# Fitting a nanobody to a bacterial DUF4913 protein

A surface that mixes acidic side chains with exposed hydrophobic ones poses a chemical problem: a binder has to cover the nonpolar groups without stripping water from charges it cannot pair. The target here, a bacterial DUF4913 domain-containing protein, presented such a surface.

Target sequence: MNDWGDDEPGIDAEPFDVDDEPASPRERREPGSIFGVDLGELTSDLVAVSFQKAIRKQVTAVVSQAVEQAVTDALDEDVLDDLRIRVETAADDAVAQQLAAIDDAPEPEETDPPLYYGSVDEFVREYLIGAYRRRIDGQQRVWAAAWWEYDEAVIRLDALWRAWEKLRQDPSTGMSVWWRDHADHHMGVLFSPDGPFAGVKETDENRNKKGEPLPYTAPPEGLFPDERETAA

Starting nanobody: DVQLQASGGGSVQAGGSLRLSCVASQNIIIFYLMGWYRQVPGSQRERVALIRNGNKAYAGSVEGRFTISRDNAKNSIYLQMNNLKPEDSAVYYCRAGRGDGYWGQGTQVTVSS

Backbone model:
Amino acid sequence: MNDWGDDEPGIDAEPFDVDDEPASPRERREPGSIFGVDLGELTSDLVAVSFQKAIRKQVTAVVSQAVEQAVTDALDEDVLDDLRIRVETAADDAVAQQLAAIDDAPEPEETDPPLYYGSVDEFVREYLIGAYRRRIDGQQRVWAAAWWEYDEAVIRLDALWRAWEKLRQDPSTGMSVWWRDHADHHMGVLFSPDGPFAGVKETDENRNKKGEPLPYTAPPEGLFPDERETAA
Amino acid sequence: DVQLQASGGGSVQAGGSLRLSCVASQNIIIFYLMGWYRQVPGSQRERVALIRNGNKAYAGSVEGRFTISRDNAKNSIYLQMNNLKPEDSAVYYCRAGRGDGYWGQGTQVTVSS
Repeated sequence: MNDWGDDEPGIDAEPFDVDDEPASPRERREPGSIFGVDLGELTSDLVAVSFQKAIRKQVTAVVSQAVEQAVTDALDEDVLDDLRIRVETAADDAVAQQLAAIDDAPEPEETDPPLYYGSVDEFVREYLIGAYRRRIDGQQRVWAAAWWEYDEAVIRLDALWRAWEKLRQDPSTGMSVWWRDHADHHMGVLFSPDGPFAGVKETDENRNKKGEPLPYTAPPEGLFPDERETAA
Repeated sequence: DVQLQASGGGSVQAGGSLRLSCVASQNIIIFYLMGWYRQVPGSQRERVALIRNGNKAYAGSVEGRFTISRDNAKNSIYLQMNNLKPEDSAVYYCRAGRGDGYWGQGTQVTVSS
């Protein structure tokens, strides 16, 4: 029985976990039509993220070229290694400060957007078990319908939900990052026969057929209150 | 390995109160879900009360009468049982951790009519 499958893409050119917080959505002179658009109406922070990346690239190129020219011309070999470290640090700091200064920033994002799901339980019930379908046979993959009885599972699924809430805001790579870096990782651990659900009862309630949602049993009422309502 | 020790059981008349305590041998901050279960002879253990990160859930038969609480500084959880009824008579167990988790020894609660 060889079900090593679908969950083990062998290769990861690991994407860096880029900080997706936009520095600031700001009006800009160069593309006036882009900055004339109310960034609140444009979906979330797409424009701000793209602008920040573009500015970062341009600043880095200028700084790198100037620094390499000066270093090549000025210093001996022993000092070059030390200077390289210092310049890289200073350049990183200067780029961060330059981006902040250029972006005469509006107020920082006060809050993340409202939660789409009010709790990890709602996320599991309404999204995850239908989106991440795998056959659970109790041998190659294990899963507990009452996942909330397992501390590690609750911690991982809560983290997966929070990551989903943040990453769904990035229309370019957010969901790709969520699937590759969060969902595939945590679900792989959870399904492992020697993982957090090892020893789950070998009953039909903890198994499914191909194509069916993951098994699910509701937690006791009150264990996962709706966090959208507690803000009131 | 965590040792859980439950105490505070005893005999009371219907309408009385008891407070159960469960003390862990190690720091309980690592456990997200803790709770109390009970078992009468010949039956499976049944869930009575759960606590997760300050959120509490109760079996319907005890809601409004029982209160679970957790004190990480004392490595303890508690069950305040008020207005006890004869059907609350059982051995009470505390639990921490995942499904097969850590269980305490039981403490007997007997409620006489």

Residues are numbered sequentially along each chain, without an antibody numbering scheme. All structures and binding effects below were computed, and none was measured.

On the target, acidic E149 and D151 lay among W148, Y150, V154 and I155, near a hydrophobic loop carrying P220, L223, F224 and P225. The nanobody initially met the acidic stretch mainly with CDR1 and CDR3, and the loop with CDR2. Each variant was built on, and compared with, the best design so far, called the template.

## 1. G99H

G99H, placed in the template, seemed inconsequential for predicted binding. In CDR3, G99 had formed a backbone-to-backbone hydrogen bond with target E149. The pose shifted and histidine found no lasting partner, so the contacts did not explain why the lost bond cost nothing. The template was unchanged.

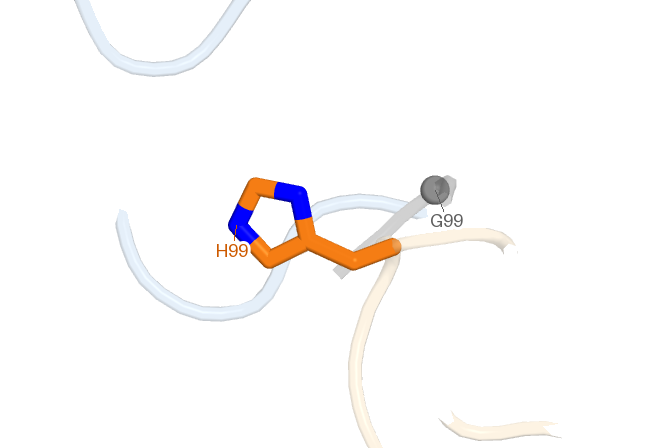
G99H is shown with the old binder laid onto the new pose, the old side chain gray and the new one orange, while target residues, blue in other close-ups, are too distant to appear. Only one of the repeated predictions is pictured each time, with dashes for its possible hydrogen bonds; only those that persist from model to model count as bonds in the text.

## 2. R52F

With R52F, the nanobody was predicted to bind less tightly. In CDR2, R52 had rested against target L223 and F224. Phenylalanine might seem a natural partner for them, but the variant could not be placed reliably on the target. A rigid ring may have fitted less easily than a flexible chain. Arginine stayed.

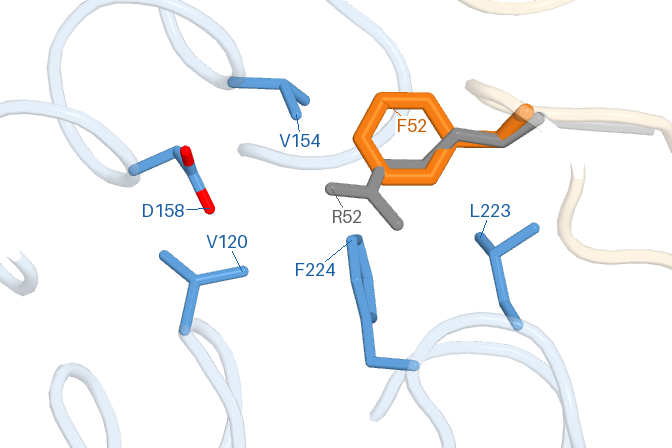
R52F is shown with target V120, V154, D158, L223 and F224.

## 3. R52L

Swapping in R52L made a stronger binder in the model. Leucine kept the contacts with target L223 and F224 and also reached V154, suggesting that an aliphatic side chain suited this nonpolar patch. As the pose shifted, binder Y32 gained packing against target D151 and binder N55 hydrogen-bonded to the backbone of target L223, although binder L33 lost touch with L223. This variant became the template.

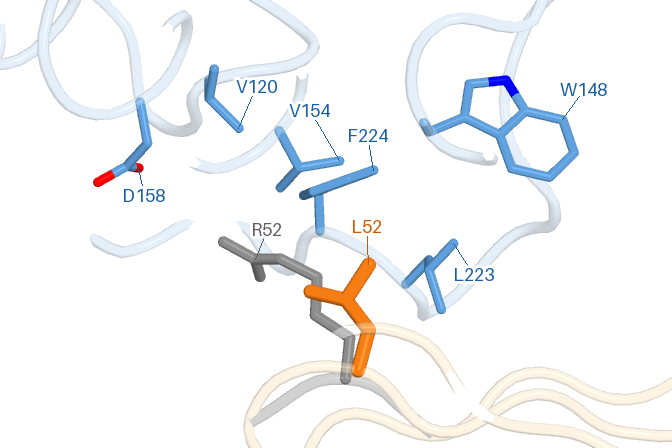
R52L is shown among target W148, V154, L223 and F224.

## 4. Y32V

Y32V appeared favorable to computed binding. In CDR1, tyrosine had made a backbone hydrogen bond to target D151 and leaned on D151, V154 and I155. Valine preserved all of these contacts in a different pose. Its smaller size may have let the nanobody settle better against the helix, though the contacts alone did not explain the gain. V32 was carried forward.

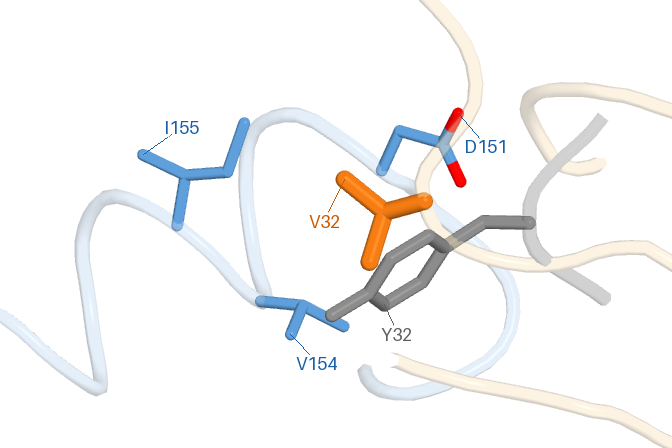
Y32V is shown beside target D151, V154 and I155.

## 5. L52H

With L52H, the nanobody was expected to bind far less tightly. Histidine touched target L223 and F224, as leucine had in the template, but the pose shifted. A polar ring was probably a poor match for these hydrophobic neighbors: touching the same residues need not mean suiting them. Leucine was retained.

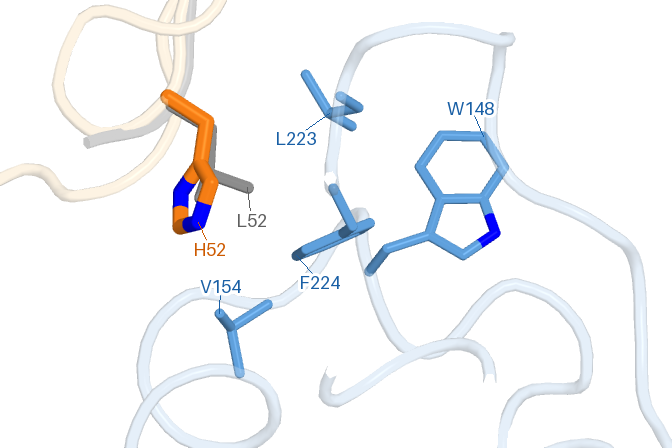
L52H is shown with target W148, V154, L223 and F224.

## 6. L33F

Introducing L33F left predicted binding much like the template's. This CDR1 position kept its backbone hydrogen bond to target D151 and its packing against E149, while exchanging L223 for W148 in a shifted pose. One hydrophobic contact plausibly made up for the other. The replacement was not adopted.

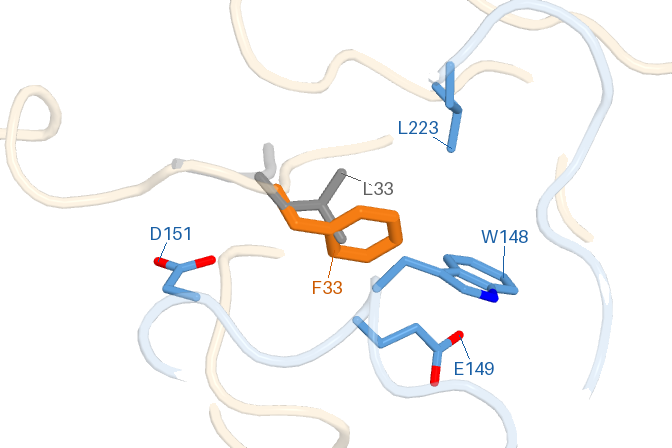
L33F is shown with target W148, E149, D151 and L223.

## 7. A57Q

A57Q seemed strongly unfavorable to modelled binding. The small CDR2 alanine had nestled against target P220 and L223. Glutamine kept only P220, the pose moved, and binder N55 also lost its packing against L223. The longer, polar side chain may have pushed CDR2 off a close fit with the target loop. Alanine stayed.

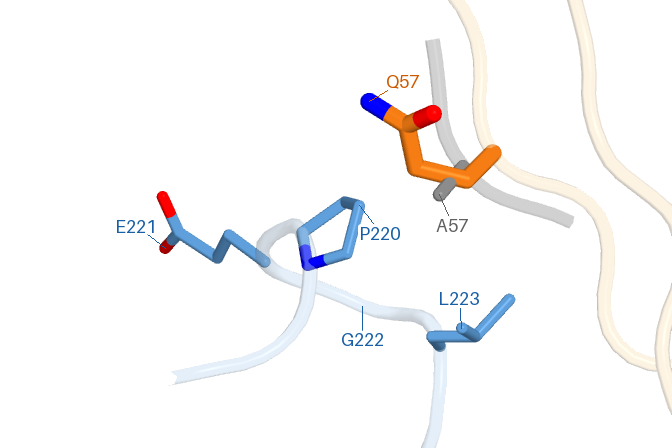
A57Q is shown beside target P220, E221, G222 and L223.

## 8. G99W

With G99W, the nanobody was predicted to bind about as tightly as before. In a different pose, tryptophan lay against target Y150, but glycine's backbone hydrogen bond to target E149 was gone. The aromatic contact may simply have offset that loss. The template kept glycine.

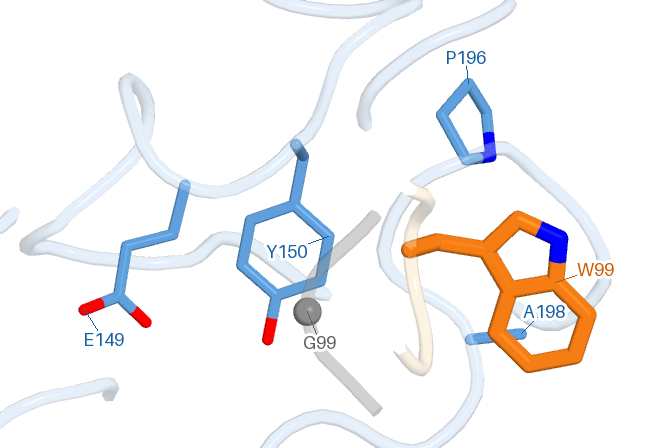
G99W is shown with target E149, Y150, P196 and A198.

## 9. L33I + L52R + R98L

Swapping in L33I + L52R + R98L produced a stronger predicted binder. In CDR1, I33 packed against target W148, giving up leucine's contacts with E149, D151 and L223. In CDR3, L98 settled against target W148 and E149, where arginine had only grazed E149, Y150 and D151. The restored R52 still lay against target L223 and F224 and added a hydrogen bond to the L223 backbone, while binder N55 lost its own as the pose shifted.

Covering the target's tryptophan with aliphatic groups was a plausible benefit, but no single replacement could be credited. All three entered the template.

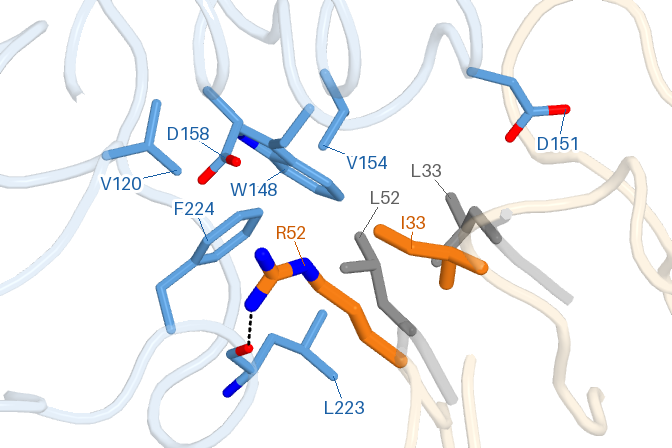
L33I + L52R is shown with target W148, D151, V154, L223 and F224.

## 10. R52Y

R52Y, placed in this template, appeared unfavorable to predicted binding. Tyrosine touched target V154 as well as L223 and F224, but lacked arginine's hydrogen bond to the L223 backbone. Binder I33 gained a backbone hydrogen bond to target D151 and let go of W148. Again a ring seemed hard to accommodate here, and R52 remained.

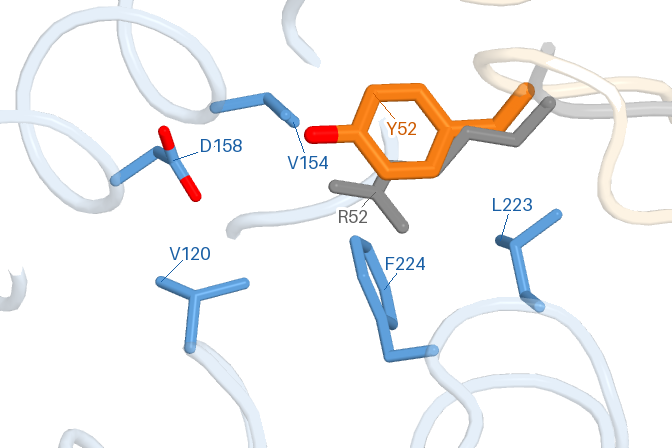
R52Y is shown with target V120, V154, D158, L223 and F224.

## 11. G99H

With G99H in the updated template, computed binding was about as tight as without it. This time histidine preserved the backbone hydrogen bond to target E149, and both packed against and hydrogen-bonded to Y150. Binder framework residue R47 also gained a salt bridge to E149. These additions brought no clear benefit, perhaps because polar contacts must repay the cost of displacing water. Glycine was kept.

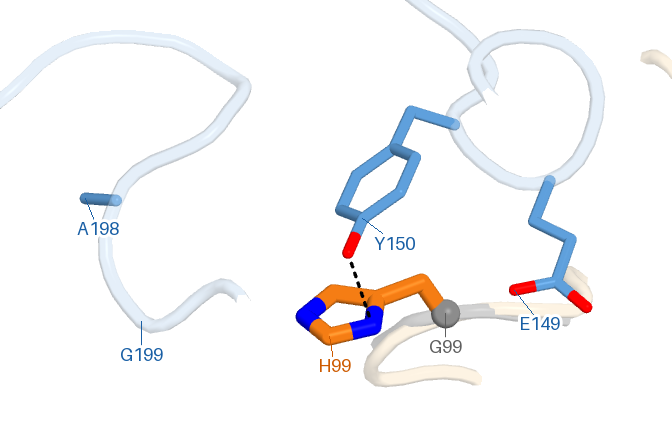
G99H is shown near target E149, Y150, A198 and G199, with the old binder laid onto the new pose.

## 12. R52W

Introducing R52W gave a far weaker binder in the model. Arginine had offered both packing and a hydrogen bond at the target loop, whereas the tryptophan variant had no dependable pose from which to read contacts. Its bulk was a likely obstacle, consistent with the other rings tried here. The template stood.

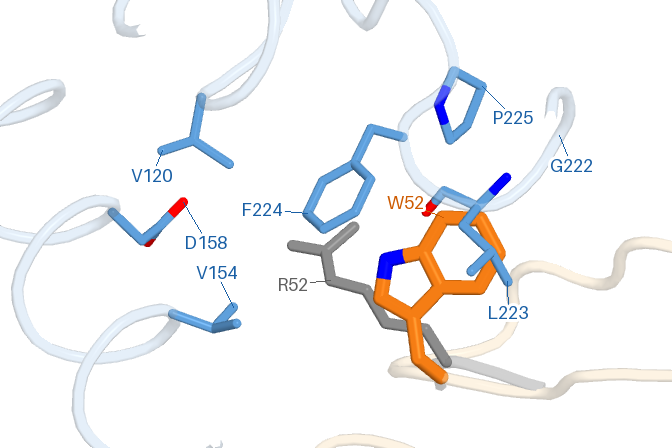
R52W is laid onto the earlier design's pose, near target V154, D158, L223, F224 and P225.

## 13. V32H + R52D + K56S

V32H + R52D + K56S seemed highly unfavorable to predicted binding. V32 had contacted target D151, V154 and I155, R52 had held target L223 and F224, and K56 in CDR2 had merely brushed target E221, G222 and L223. No trustworthy arrangement emerged for the variant. Removing two positive charges and adding a negative one may have hurt near an acidic surface, but the three effects could not be separated. None was kept.

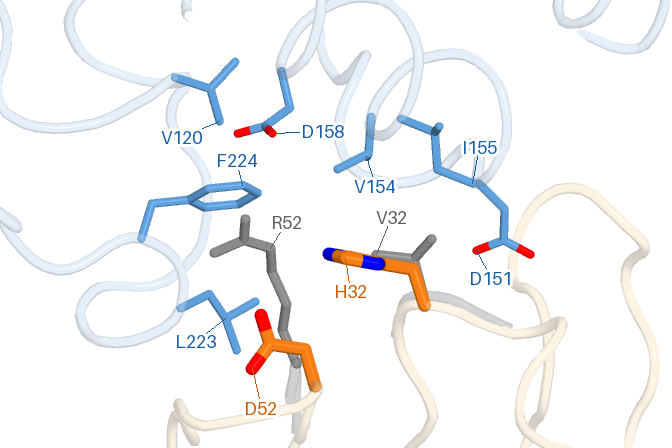
V32H + R52D is laid onto the earlier design's pose, near target D151, V154, I155, D158, L223 and F224.

## 14. I30R + R52M + L98H

With I30R + R52M + L98H, the nanobody was expected to bind much less tightly. Position 30 in CDR1 only skimmed target D151, before and after. Methionine contacted target V154, L223 and F224 without arginine's hydrogen bond, and H98 lay on target D151 instead of W148 and E149.

In the shifted pose, binder I33 lost target W148 and binder G99 lost its bond to E149. A new backbone hydrogen bond from I33 to D151 did not compensate, nor did binder R47 packing against W148 and forming a salt bridge with E149. The loss could not be assigned to one replacement, and the template was retained.

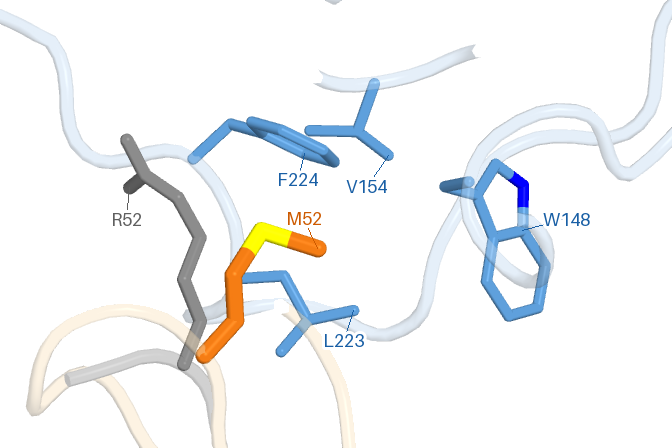
R52M is shown with target W148, V154, L223 and F224, with the old binder laid onto the new pose.

## 15. N55T

Swapping in N55T left a much weaker predicted binder. Like asparagine, threonine at this CDR2 position touched target L223 and P225. The losses lay elsewhere: binder I33 parted from target W148, and binder A57 from target P220. Threonine branches close to the backbone and may have disfavored a loop shape that asparagine allowed. N55 stayed.

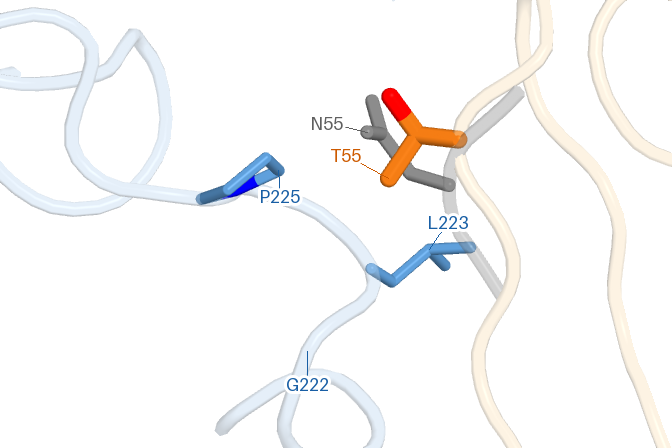
N55T is shown beside target G222, L223 and P225.

## What this target wants from a binder

The best design was variant 9, which differed from the start by Y32V + L33I + R98L. It was predicted to bind far better than the starting nanobody, with moderate confidence in its modelled interface.

Final nanobody: DVQLQASGGGSVQAGGSLRLSCVASQNIIIFVIMGWYRQVPGSQRERVALIRNGNKAYAGSVEGRFTISRDNAKNSIYLQMNNLKPEDSAVYYCRAGLGDGYWGQGTQVTVSS

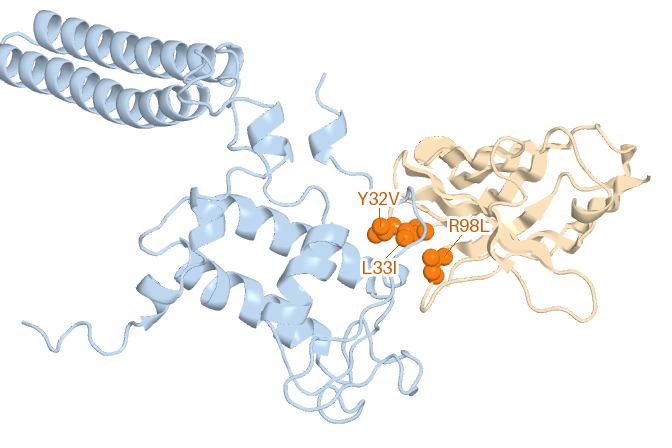
The final complex is shown with the target pale blue, the binder pale orange, and the side chains of Y32V + L33I + R98L as orange spheres.

Around the target's acidic stretch, the predictions favored aliphatic side chains: binder V32 against target D151, V154 and I155, and binder I33 and L98, which arrived together, against target W148. Backbone hydrogen bonds from binder V32 and G99 engaged target D151 and E149, respectively. Phenylalanine at binder position 33 and larger residues at 99 offered no advantage.

At the target's hydrophobic loop, the predictions favored binder L50, R52, N55 and A57 gathered around target L223. Position 52 did best with leucine or arginine, and every aromatic replacement there lowered predicted binding. The models also argued against exchanging the small A57 for glutamine or N55 for threonine, each of which disturbed contacts beyond its own position.